# Tuning an antibody against a RelE/ParE toxin, side chain by side chain

The target was a RelE/ParE family toxin from a type II toxin-antitoxin system of Pseudomonadota: MSRLIWSPQALLDVQRLYRFLASKNIDAAKRAVKSIRQGVKVLGQQPGVGRPVEDMEPEYREWLIDFGDSGYVAMYRIDGADVVILAVRHQREVGY

The starting binder was an antibody Fv: VH: EVQLVQSGPELKKPGASVKVSCKASGYTFTDFAVNWVRQAPGQGLEWMGWIFHLLEILTYADDFKGRFVFSLDTSVSTAYLQISSLKAEDTAVYYCERGFGFDNWGQGTLVTVSS VL: DIQVTQSPSSLSASVGDRVTITCITSTDSYSILNWYQQKPGKVPKLLISGASNLQPGVPSRFSGSGSGTDFTLTISSLQPEDVATYYCLQGYLNTVTFGQGTKVEIK

Backbone model:
């Protein structure tokens, strides 16, 4: 099993995503964060499940986390025994 | 207005413990991480770690694993830094800071450890 | 271990001079690179986030640039109120690290 590590940028991203949704529905925002936290746990067990990121080195991957009718995308890097969550975005956002 | 108000200065002997408080106001406390930063007299800034309620994350920088403990009391919007087995080298100003961008700082708490 | 090295550790310049401070890291950053100003007896103040994003209320004579392991803070025309110590902050893995600081003085 790989150690799952949250980068500073990924934590900032979750903070941004939570605050956006919480301004509309705080209960949905809490569930979204829980889904993100739970959804990345598989990456510690199966680091290879994400898709490659276009125009980046092979160790960079994206992982889709379903939430309601949409979802979030976590970009991560496989770094030896570590899986580093580098960024999180809403599925409808363009880029990181 | 966002404010982080820290407890007052402490004078301690080696071997004692200290607990620094950081009370937040003007924002939803649990939405942001709390960073702790140390500055020894005449020295630079050292990041000590962060605590983030929303993701249930608690991280210490390598030099601060052990005698340094971060905690939160969300009911009173207050973060705490506890330092046990104080040493003379722990003499410093300790800052709390909101978020991951280091954009809102407490006024600092001077902890002096002297025999 | 990640290291963050600022250069120079101190400098003295005249009002109006262009001042350049560099921040070099031992490994690639994850794009969190901030610059802070700390005047004597004051709390640090964030100047630049994300290597180049000038914070609100910060004078336009401050700018940041760089990528990878090499980053630069520039003061295009040094002013008396810019006397301070400047710190870069870099993120790597699950940590952040301050550079050792650069003390800027007026001749």
């Amino acid at each position: 099993m790989s150690r799952l590590i949250w980068s500073p940028q990924a934590l900032l991203d979750v903070q941004r995503l939570y605050r956006f949704l919480a301004s509309k529905n705080i209960d949905a925002a809490k569930r979204a964060v829980k889904s993100i936290r739970q959804g990345v746990k598989v990456l510690g067990q199966q680091p290879g499940v994400g898709r490659p990121v276009e125009d980046m080195e092979p160790e960079y991957r994206e992982w889709l986390i379903d939430f309601g009718d949409s979802g979030y995308v976590a970009m991560y890097r496989i770094d030896g025994a570590d899986v580093v969550i580098l960024a999180v975005r809403h599925q409808r956002e363009v880029g990181y | 207005e966002v404010q982080l108000v820290q407890s007052g200065p402490e004078l301690k002997k080696p071997g004692a413990s200290v607990k620094v408080s950081c009370k937040a106001s003007g924002y939803t406390f649990t939405d942001f991480a709390v960073n702790w930063v140390r500055q020894a007299p005449g020295q630079g800034l050292e990041w000590m770690g962060w605590i983030f309620h929303l993701l249930e994350i608690l991280t210490y920088a390598d030099d601060f694993k052990g005698r340094f403990v971060f905690s939160l009391d969300t009911s009173v919007s207050t973060a705490y830094l506890q330092i046990s087995s104080l040493k003379a080298e722990d003499t410093a100003v300790y800052y709390c800071e909101r978020g991951f961008g280091f954009d809102n700082w407490g006024q600092g708490t001077l902890v002096t450890v002297s025999s | 271990d990640i290291q963050v090295t600022q250069s120079p550790s101190s400098l003295s310049a005249s009002v109006g001079d262009r001042v350049t401070i560099t921040c070099i890291t031992s490994t690639d950053s994850y794009s969190i690179l901030n610059w802070y100003q700390q005047k004597p007896g004051k709390v640090p103040k964030l100047l630049i986030s994300g290597a180049s994003n000038l914070q609100p209320g910060v004078p336009s004579r401050f700018s940041g640039s760089g990528s990878g392991t090499d980053f630069t803070l520039t003061i295009s025309s040094l002013q008396p109120e810019d006397v301070a110590t400047y710190y870069c902050l870099q993120g790597y893995l699950n940590t952040v690290t301050f550079g050792q600081g650069t003390k800027v003085e007026i001749k």

The site combined helices, which offered Pro8, Leu11, Leu12, Gln15, Tyr18 and Arg37, with strands carrying Ile5, Trp6 and Leu86. The heavy chain covered most of the helical surface, while the light chain lay around Pro8 and reached onto the strands.

Antibody residues carry H: or L: for the heavy or light chain, and target residues have no prefix. Numbering is sequential along each chain. Every structure and binding effect described here was computed, and none was measured. Each variant was built on the best design up to that point, called the working design.

## Variant 1: H:F29I

H:Phe29, in CDR-H1, had no steady contact with the toxin. With isoleucine in its place, the antibody was predicted to bind better, and this became the working design.

The isoleucine made no steady contact either, and L:Ile32 lost touch with Gln9. The contacts did not explain the gain.

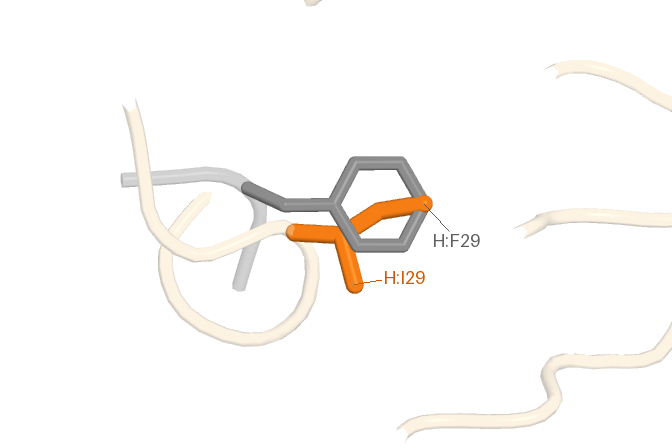
H:F29I, with the old side chain in gray and the new in orange; target residues, blue in close-ups, are too distant to appear here. Each close-up shows one of several predicted models, with close polar atoms joined by dashes; the text goes by what most predictions agree on, which may be fewer bonds.

## Variant 2: H:I57K, L:I32Y and L:N94L

H:Ile57 rested against Trp6, L:Ile32 against Pro8 and Leu12, and L:Asn94 against Ile5. Replacing all three gave a variant predicted to bind far worse, and it was dropped.

The antibody could not be placed reliably on the toxin. A charge beside Trp6 or a bulky ring near Pro8 may have disturbed the nonpolar fit, but this variant could not separate the causes.

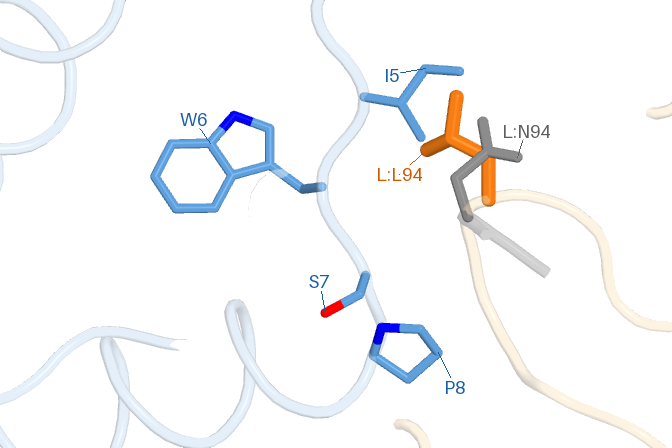
L:N94L beside the target's Ile5, Trp6, Ser7 and Pro8.

## Variant 3: H:E56Y, L:Y30H and L:N94R

H:Glu56 formed a salt bridge with Arg37, L:Tyr30 hydrogen-bonded to Arg77 and leaned on Leu86, and L:Asn94 touched Ile5. The new combination was predicted to bind better, and all three substitutions entered the working design.

H:Tyr56 lay against Arg37 without the salt bridge, L:His30 met Met75 and Leu86, and L:Ile32 regained Gln9. L:Arg94 kept the Ile5 contact and formed salt bridges with Asp79 and Asp82, although it also approached the positive Arg3. Pairing with those acids was a plausible source of the gain, but the three changes arrived together.

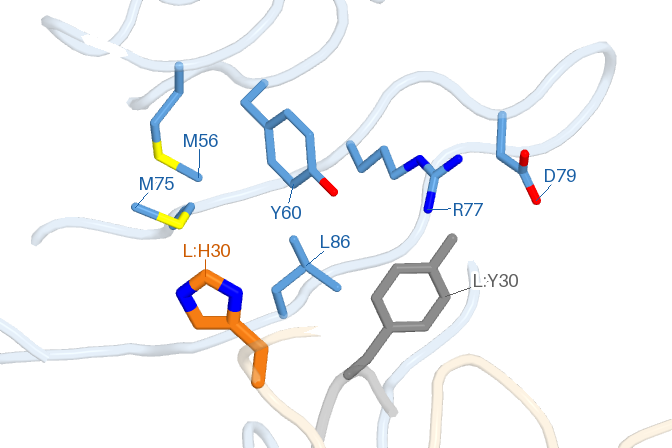
L:Y30H among target residues including Met75, Arg77 and Leu86.

## Variant 4: H:F52A, H:L55Y and H:I57F

In CDR-H2, H:Phe52 contacted Leu11 and Gln15, H:Leu55 touched Trp6 and Val14, and H:Ile57 also met Trp6. The variant was predicted to bind far worse and was set aside.

No dependable model of the complex emerged. Removing one ring while adding two others may have left a hollow over Leu11 and crowded Trp6.

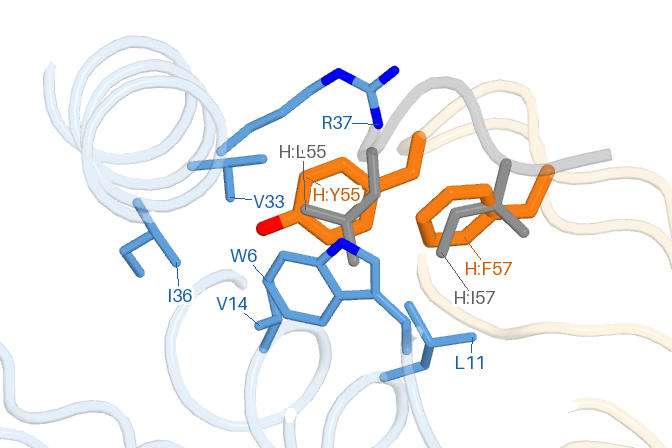
H:L55Y and H:I57F near the target's Trp6, Leu11 and Val14.

## Variant 5: H:L54I, H:Y56T and L:V96L

H:Leu54 sat against Tyr18 and Val33, with a backbone hydrogen bond to Arg37. H:Tyr56 also contacted Arg37, and L:Val96 grazed Pro8. Predicted to bind far worse, this variant left the working design unchanged.

Its position on the toxin was too uncertain to read contacts from. Isoleucine and threonine both branch close to the backbone, which might have suited this stretch of CDR-H2 poorly.

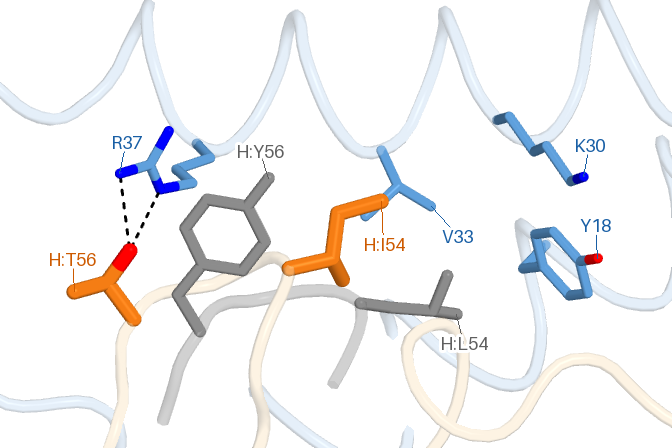
H:L54I and H:Y56T with the target's Tyr18, Lys30, Val33 and Arg37.

## Variant 6: H:I57K

The lysine from variant 2 now appeared alone, replacing the isoleucine against Trp6. The antibody was predicted to bind far worse, so H:Ile57 stayed.

Lysine still reached Trp6, but H:Leu54 lost Val33, L:His30 lost Met75 and Leu86, and H:Lys65 came near the like-charged Arg3. New contacts from H:Phe102 to Leu12 and from L:Tyr92 to Leu86 did not compensate. A flexible, charged side chain on this nonpolar patch probably unsettled the wider interface, and it could have been enough to account for variant 2.

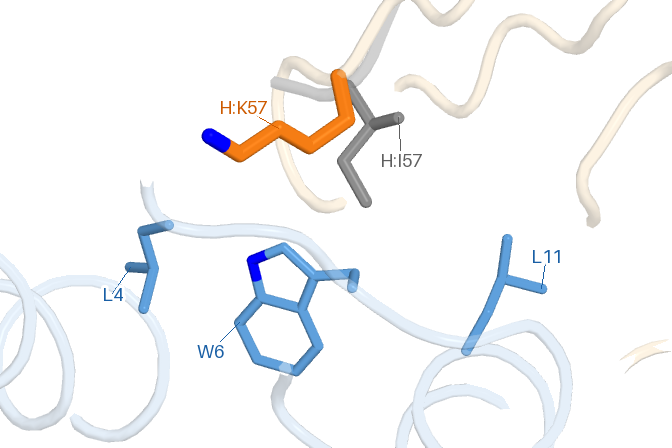
H:I57K beside the target's Leu4, Trp6 and Leu11.

## Variant 7: H:F32M, H:W50F and L:Y92P

H:Phe32 lay against Gln15 and Arg19, H:Trp50 covered Pro8 and Leu11, and L:Tyr92 hydrogen-bonded to Arg77. This set was predicted to bind worse and was not kept.

H:Met32 retained only Gln15 and H:Phe50 only Leu11, while L:Pro92 gave up the hydrogen bond and just brushed Pro8. Elsewhere, H:Phe100 gained Leu11 and L:His30 lost Met75. Each substituted position had shed an interaction, so any of them could have contributed.

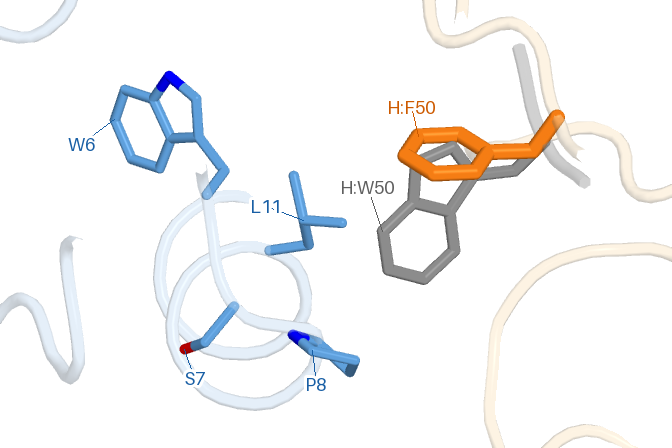
H:W50F with the target's Trp6, Ser7, Pro8 and Leu11.

## Variant 8: H:G99R

H:Gly99, in CDR-H3, made only glancing contact with Gln15. With arginine there, the antibody was predicted to bind worse, and the glycine was retained.

The arginine reached Leu12 and Gln15 but brought its positive charge close to Arg19. Meanwhile L:His30 lost Met75 and Leu86, and L:Ile32 lost Pro8. Repulsion and added bulk likely outweighed the new local packing.

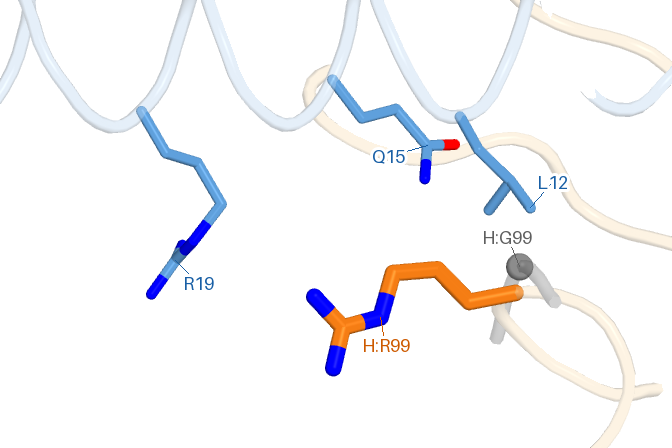
H:G99R near the target's Leu12, Gln15 and Arg19.

## Variant 9: H:F32Y, H:Y56E and L:H30Y

H:Phe32 touched Gln15 and Arg19, H:Tyr56 touched Arg37, and L:His30 touched Met75 and Leu86. The last two reverted to their starting residues. The result was predicted to bind about as well as the working design, which stayed in place.

H:Tyr32 kept only Gln15, H:Glu56 restored the Arg37 salt bridge, and L:Tyr30 added Met56 and Ala87. Undoing two substitutions from variant 3 at no clear cost pointed to L:Arg94 as the important one, though H:F32Y blurred the comparison.

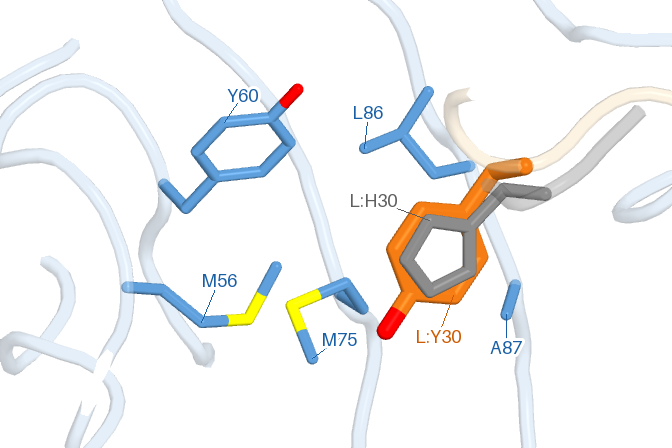
L:H30Y among the target's Met56, Tyr60, Met75, Leu86 and Ala87.

## Variant 10: H:L54F, H:Y56F and L:Y92N

H:Leu54 contacted Tyr18 and Val33, both it and H:Tyr56 engaged Arg37, and L:Tyr92 hydrogen-bonded to Arg77. Together, the substitutions gave an antibody predicted to bind far worse, and none was carried forward.

There was no trustworthy arrangement to inspect. As in variant 5, heavy positions 54 and 56 had both changed, suggesting a shape-sensitive region without identifying the cause.

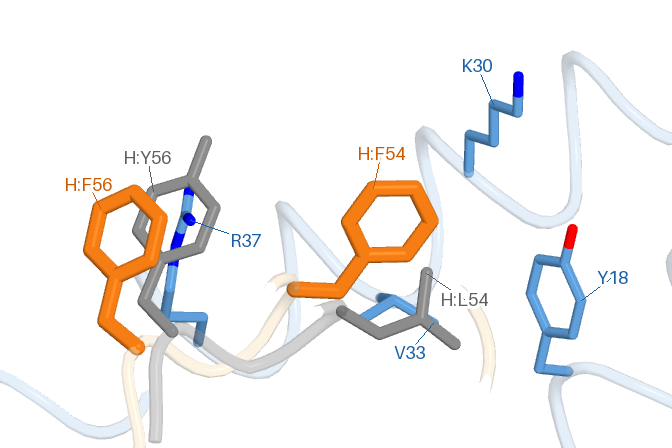
H:L54F and H:Y56F beside the target's Tyr18, Lys30, Val33 and Arg37.

## Variant 11: L:L93V

L:Leu93, in CDR-L3, rested on Val84. The valine version was predicted to bind worse, so leucine remained.

Valine still touched Val84, and the contacts gave no clear explanation. The shorter side chain may have filled the space less snugly.

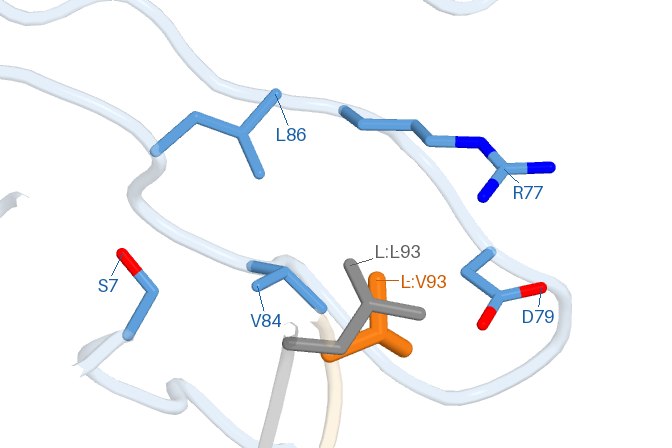
L:L93V near target residues including Ser7, Val84 and Leu86.

## Variant 12: L:H30Y

L:His30, which lay against Met75 and Leu86, returned to tyrosine on its own. Predicted binding was about the same, and the working design kept histidine.

Tyrosine held both contacts and added Met56 and Tyr60. The position appeared to accept either ring, which made L:Y30H an unlikely source of the gain in variant 3.

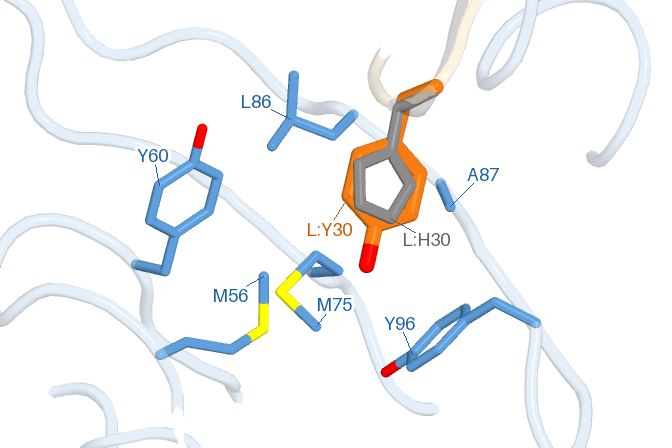
L:H30Y with target residues including Met56, Tyr60, Met75 and Leu86.

## Variant 13: H:Y56F, H:I57W and H:F102L

H:Tyr56 leaned on Arg37, H:Ile57 on Trp6 and H:Phe102 on Arg19. This variant was predicted to bind far worse and was discarded.

How it would sit on the toxin remained unresolved. As in variant 4, an aromatic ring at heavy position 57 may have crowded Trp6, although neither ring was tested alone.

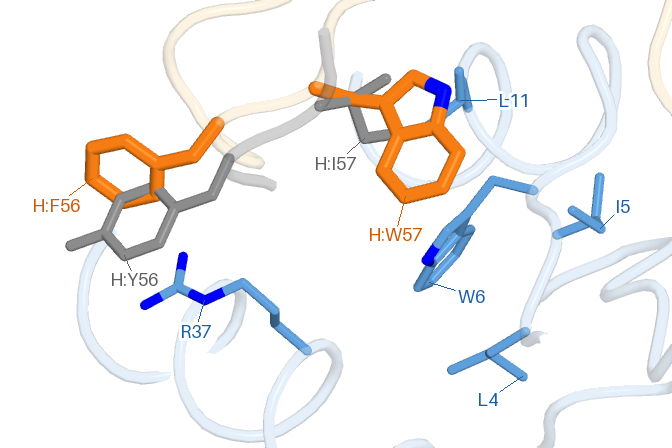
H:I57W and H:Y56F near the target's Trp6, Leu11 and Arg37.

## Variant 14: L:R94Y

L:Arg94 touched Ile5, paired with Asp79 and Asp82, and lay close to Arg3. Swapping it for tyrosine gave a design predicted to bind worse, so arginine stayed.

Tyrosine contacted Ile5 and Val84 and removed the like charge near Arg3, but it could not form salt bridges. The charge pairing was probably worth more than those benefits, in agreement with variant 9.

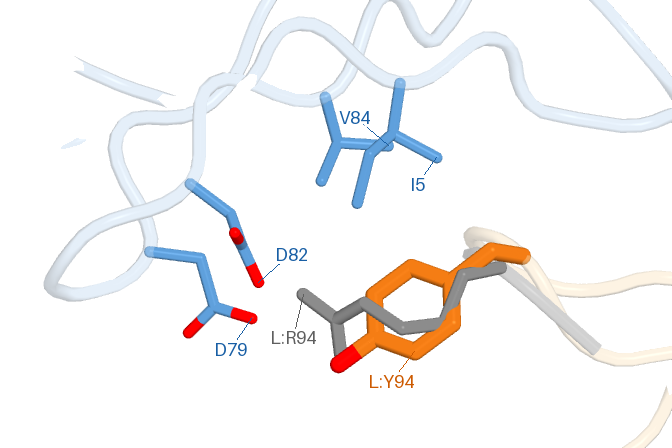
L:R94Y with the target's Ile5, Asp79, Asp82 and Val84.

## Variant 15: H:F32Y, H:I57K and L:G91A

H:Phe32 met Gln15 and Arg19, H:Ile57 met Trp6, and L:Gly91 skimmed Pro8. The antibody was predicted to bind far worse with these substitutions, and they were dropped.

H:Tyr32 and H:Lys57 kept the same partners, and L:Ala91 settled against Pro8. However, H:Asp31 lost its hydrogen bond to Tyr18, H:Trp50 lost Pro8, and H:Leu54 lost Val33. The lysine was the likeliest cause, given its effect alone in variant 6.

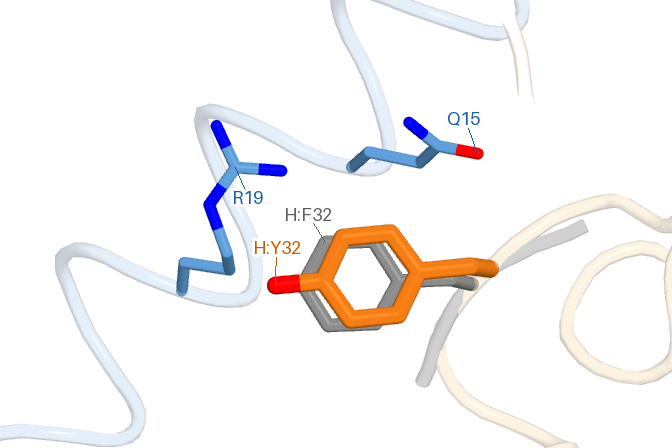
H:F32Y beside the target's Gln15 and Arg19.

## Variant 16: H:I57M

The isoleucine against Trp6 became methionine, another nonpolar residue. This variant was predicted to bind worse and was not adopted.

Methionine touched both Trp6 and Leu11, while L:His30 lost Leu86. The penalty was smaller than with lysine, suggesting that the position favored isoleucine's compact, branched shape as well as its lack of charge.

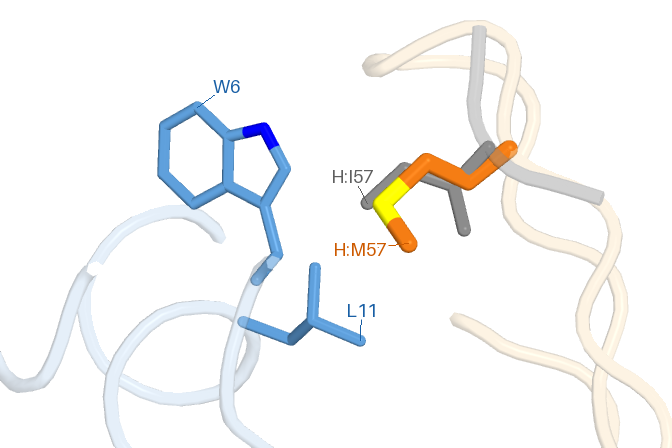
H:I57M next to the target's Trp6 and Leu11.

## Variant 17: H:D31W, H:I57M and H:F100M

H:Asp31 hydrogen-bonded to Tyr18, H:Ile57 touched Trp6, and H:Phe100 covered Pro8 and Leu12. The combination was predicted to bind far worse, and the working design stood.

H:Trp31 contacted Tyr18 and Ala22 without the hydrogen bond, H:Met57 kept Trp6, and H:Met100 only grazed Leu12. L:Tyr92 gained a hydrogen bond to Tyr60, but L:His30 lost Met75 and Leu86, and L:Ile32 lost Pro8. The drop exceeded that of H:I57M alone, so one or both of the other substitutions probably added to it.

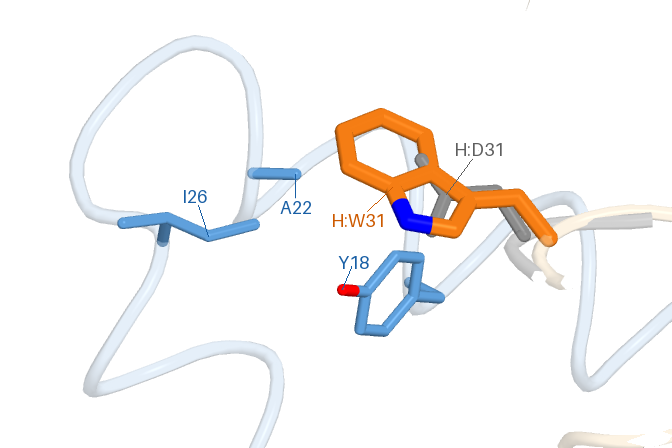
H:D31W with the target's Tyr18, Ala22 and Ile26.

## The resulting design

The best design overall was variant 3: VH: EVQLVQSGPELKKPGASVKVSCKASGYTITDFAVNWVRQAPGQGLEWMGWIFHLLYILTYADDFKGRFVFSLDTSVSTAYLQISSLKAEDTAVYYCERGFGFDNWGQGTLVTVSS VL: DIQVTQSPSSLSASVGDRVTITCITSTDSHSILNWYQQKPGKVPKLLISGASNLQPGVPSRFSGSGSGTDFTLTISSLQPEDVATYYCLQGYLRTVTFGQGTKVEIK

It carried H:F29I, H:E56Y, L:Y30H and L:N94R, and was predicted to bind far better than the starting antibody. Confidence in its modelled interface was moderate.

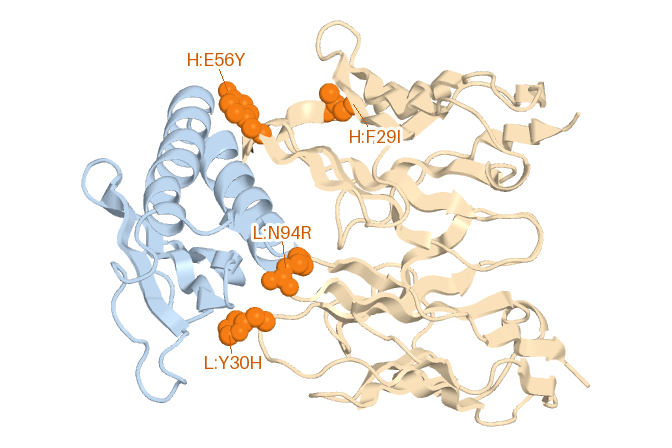
The whole final complex, with the target in pale blue, the antibody in pale orange and the side chains that differ from the start as orange spheres.

## What this target wants from a binder

The predictions favored a closely fitted nonpolar core. H:Leu55 and H:Ile57 covered Trp6, and H:Leu54 met Tyr18 and Val33. The rings of H:Trp50, H:Phe52 and H:Phe100, together with L:Ile32, covered Pro8, Leu11 and Leu12. The clearest shape preferences were isoleucine over methionine or lysine at heavy position 57, and leucine over valine at light position 93.

Around that core, they favored a positive side chain at light position 94, where arginine reached Asp79 and Asp82. The best model also held hydrogen bonds from H:Asp31 to Tyr18, from the H:Ala33 backbone to Gln15, and from L:Tyr92 to Arg77, though none was tested alone. Light position 30 accepted histidine or tyrosine, and heavy position 56 appeared to accept tyrosine or glutamate against Arg37. Isoleucine was preferred to phenylalanine at heavy position 29 despite making no steady contact.

The predictions argued against lysine beside Trp6, arginine at heavy position 99 near Arg19, and reshaping several CDR-H2 side chains at once. Reaching more of the toxin was not enough: a new side chain also had to suit the local charge and leave the rest of the interface seated.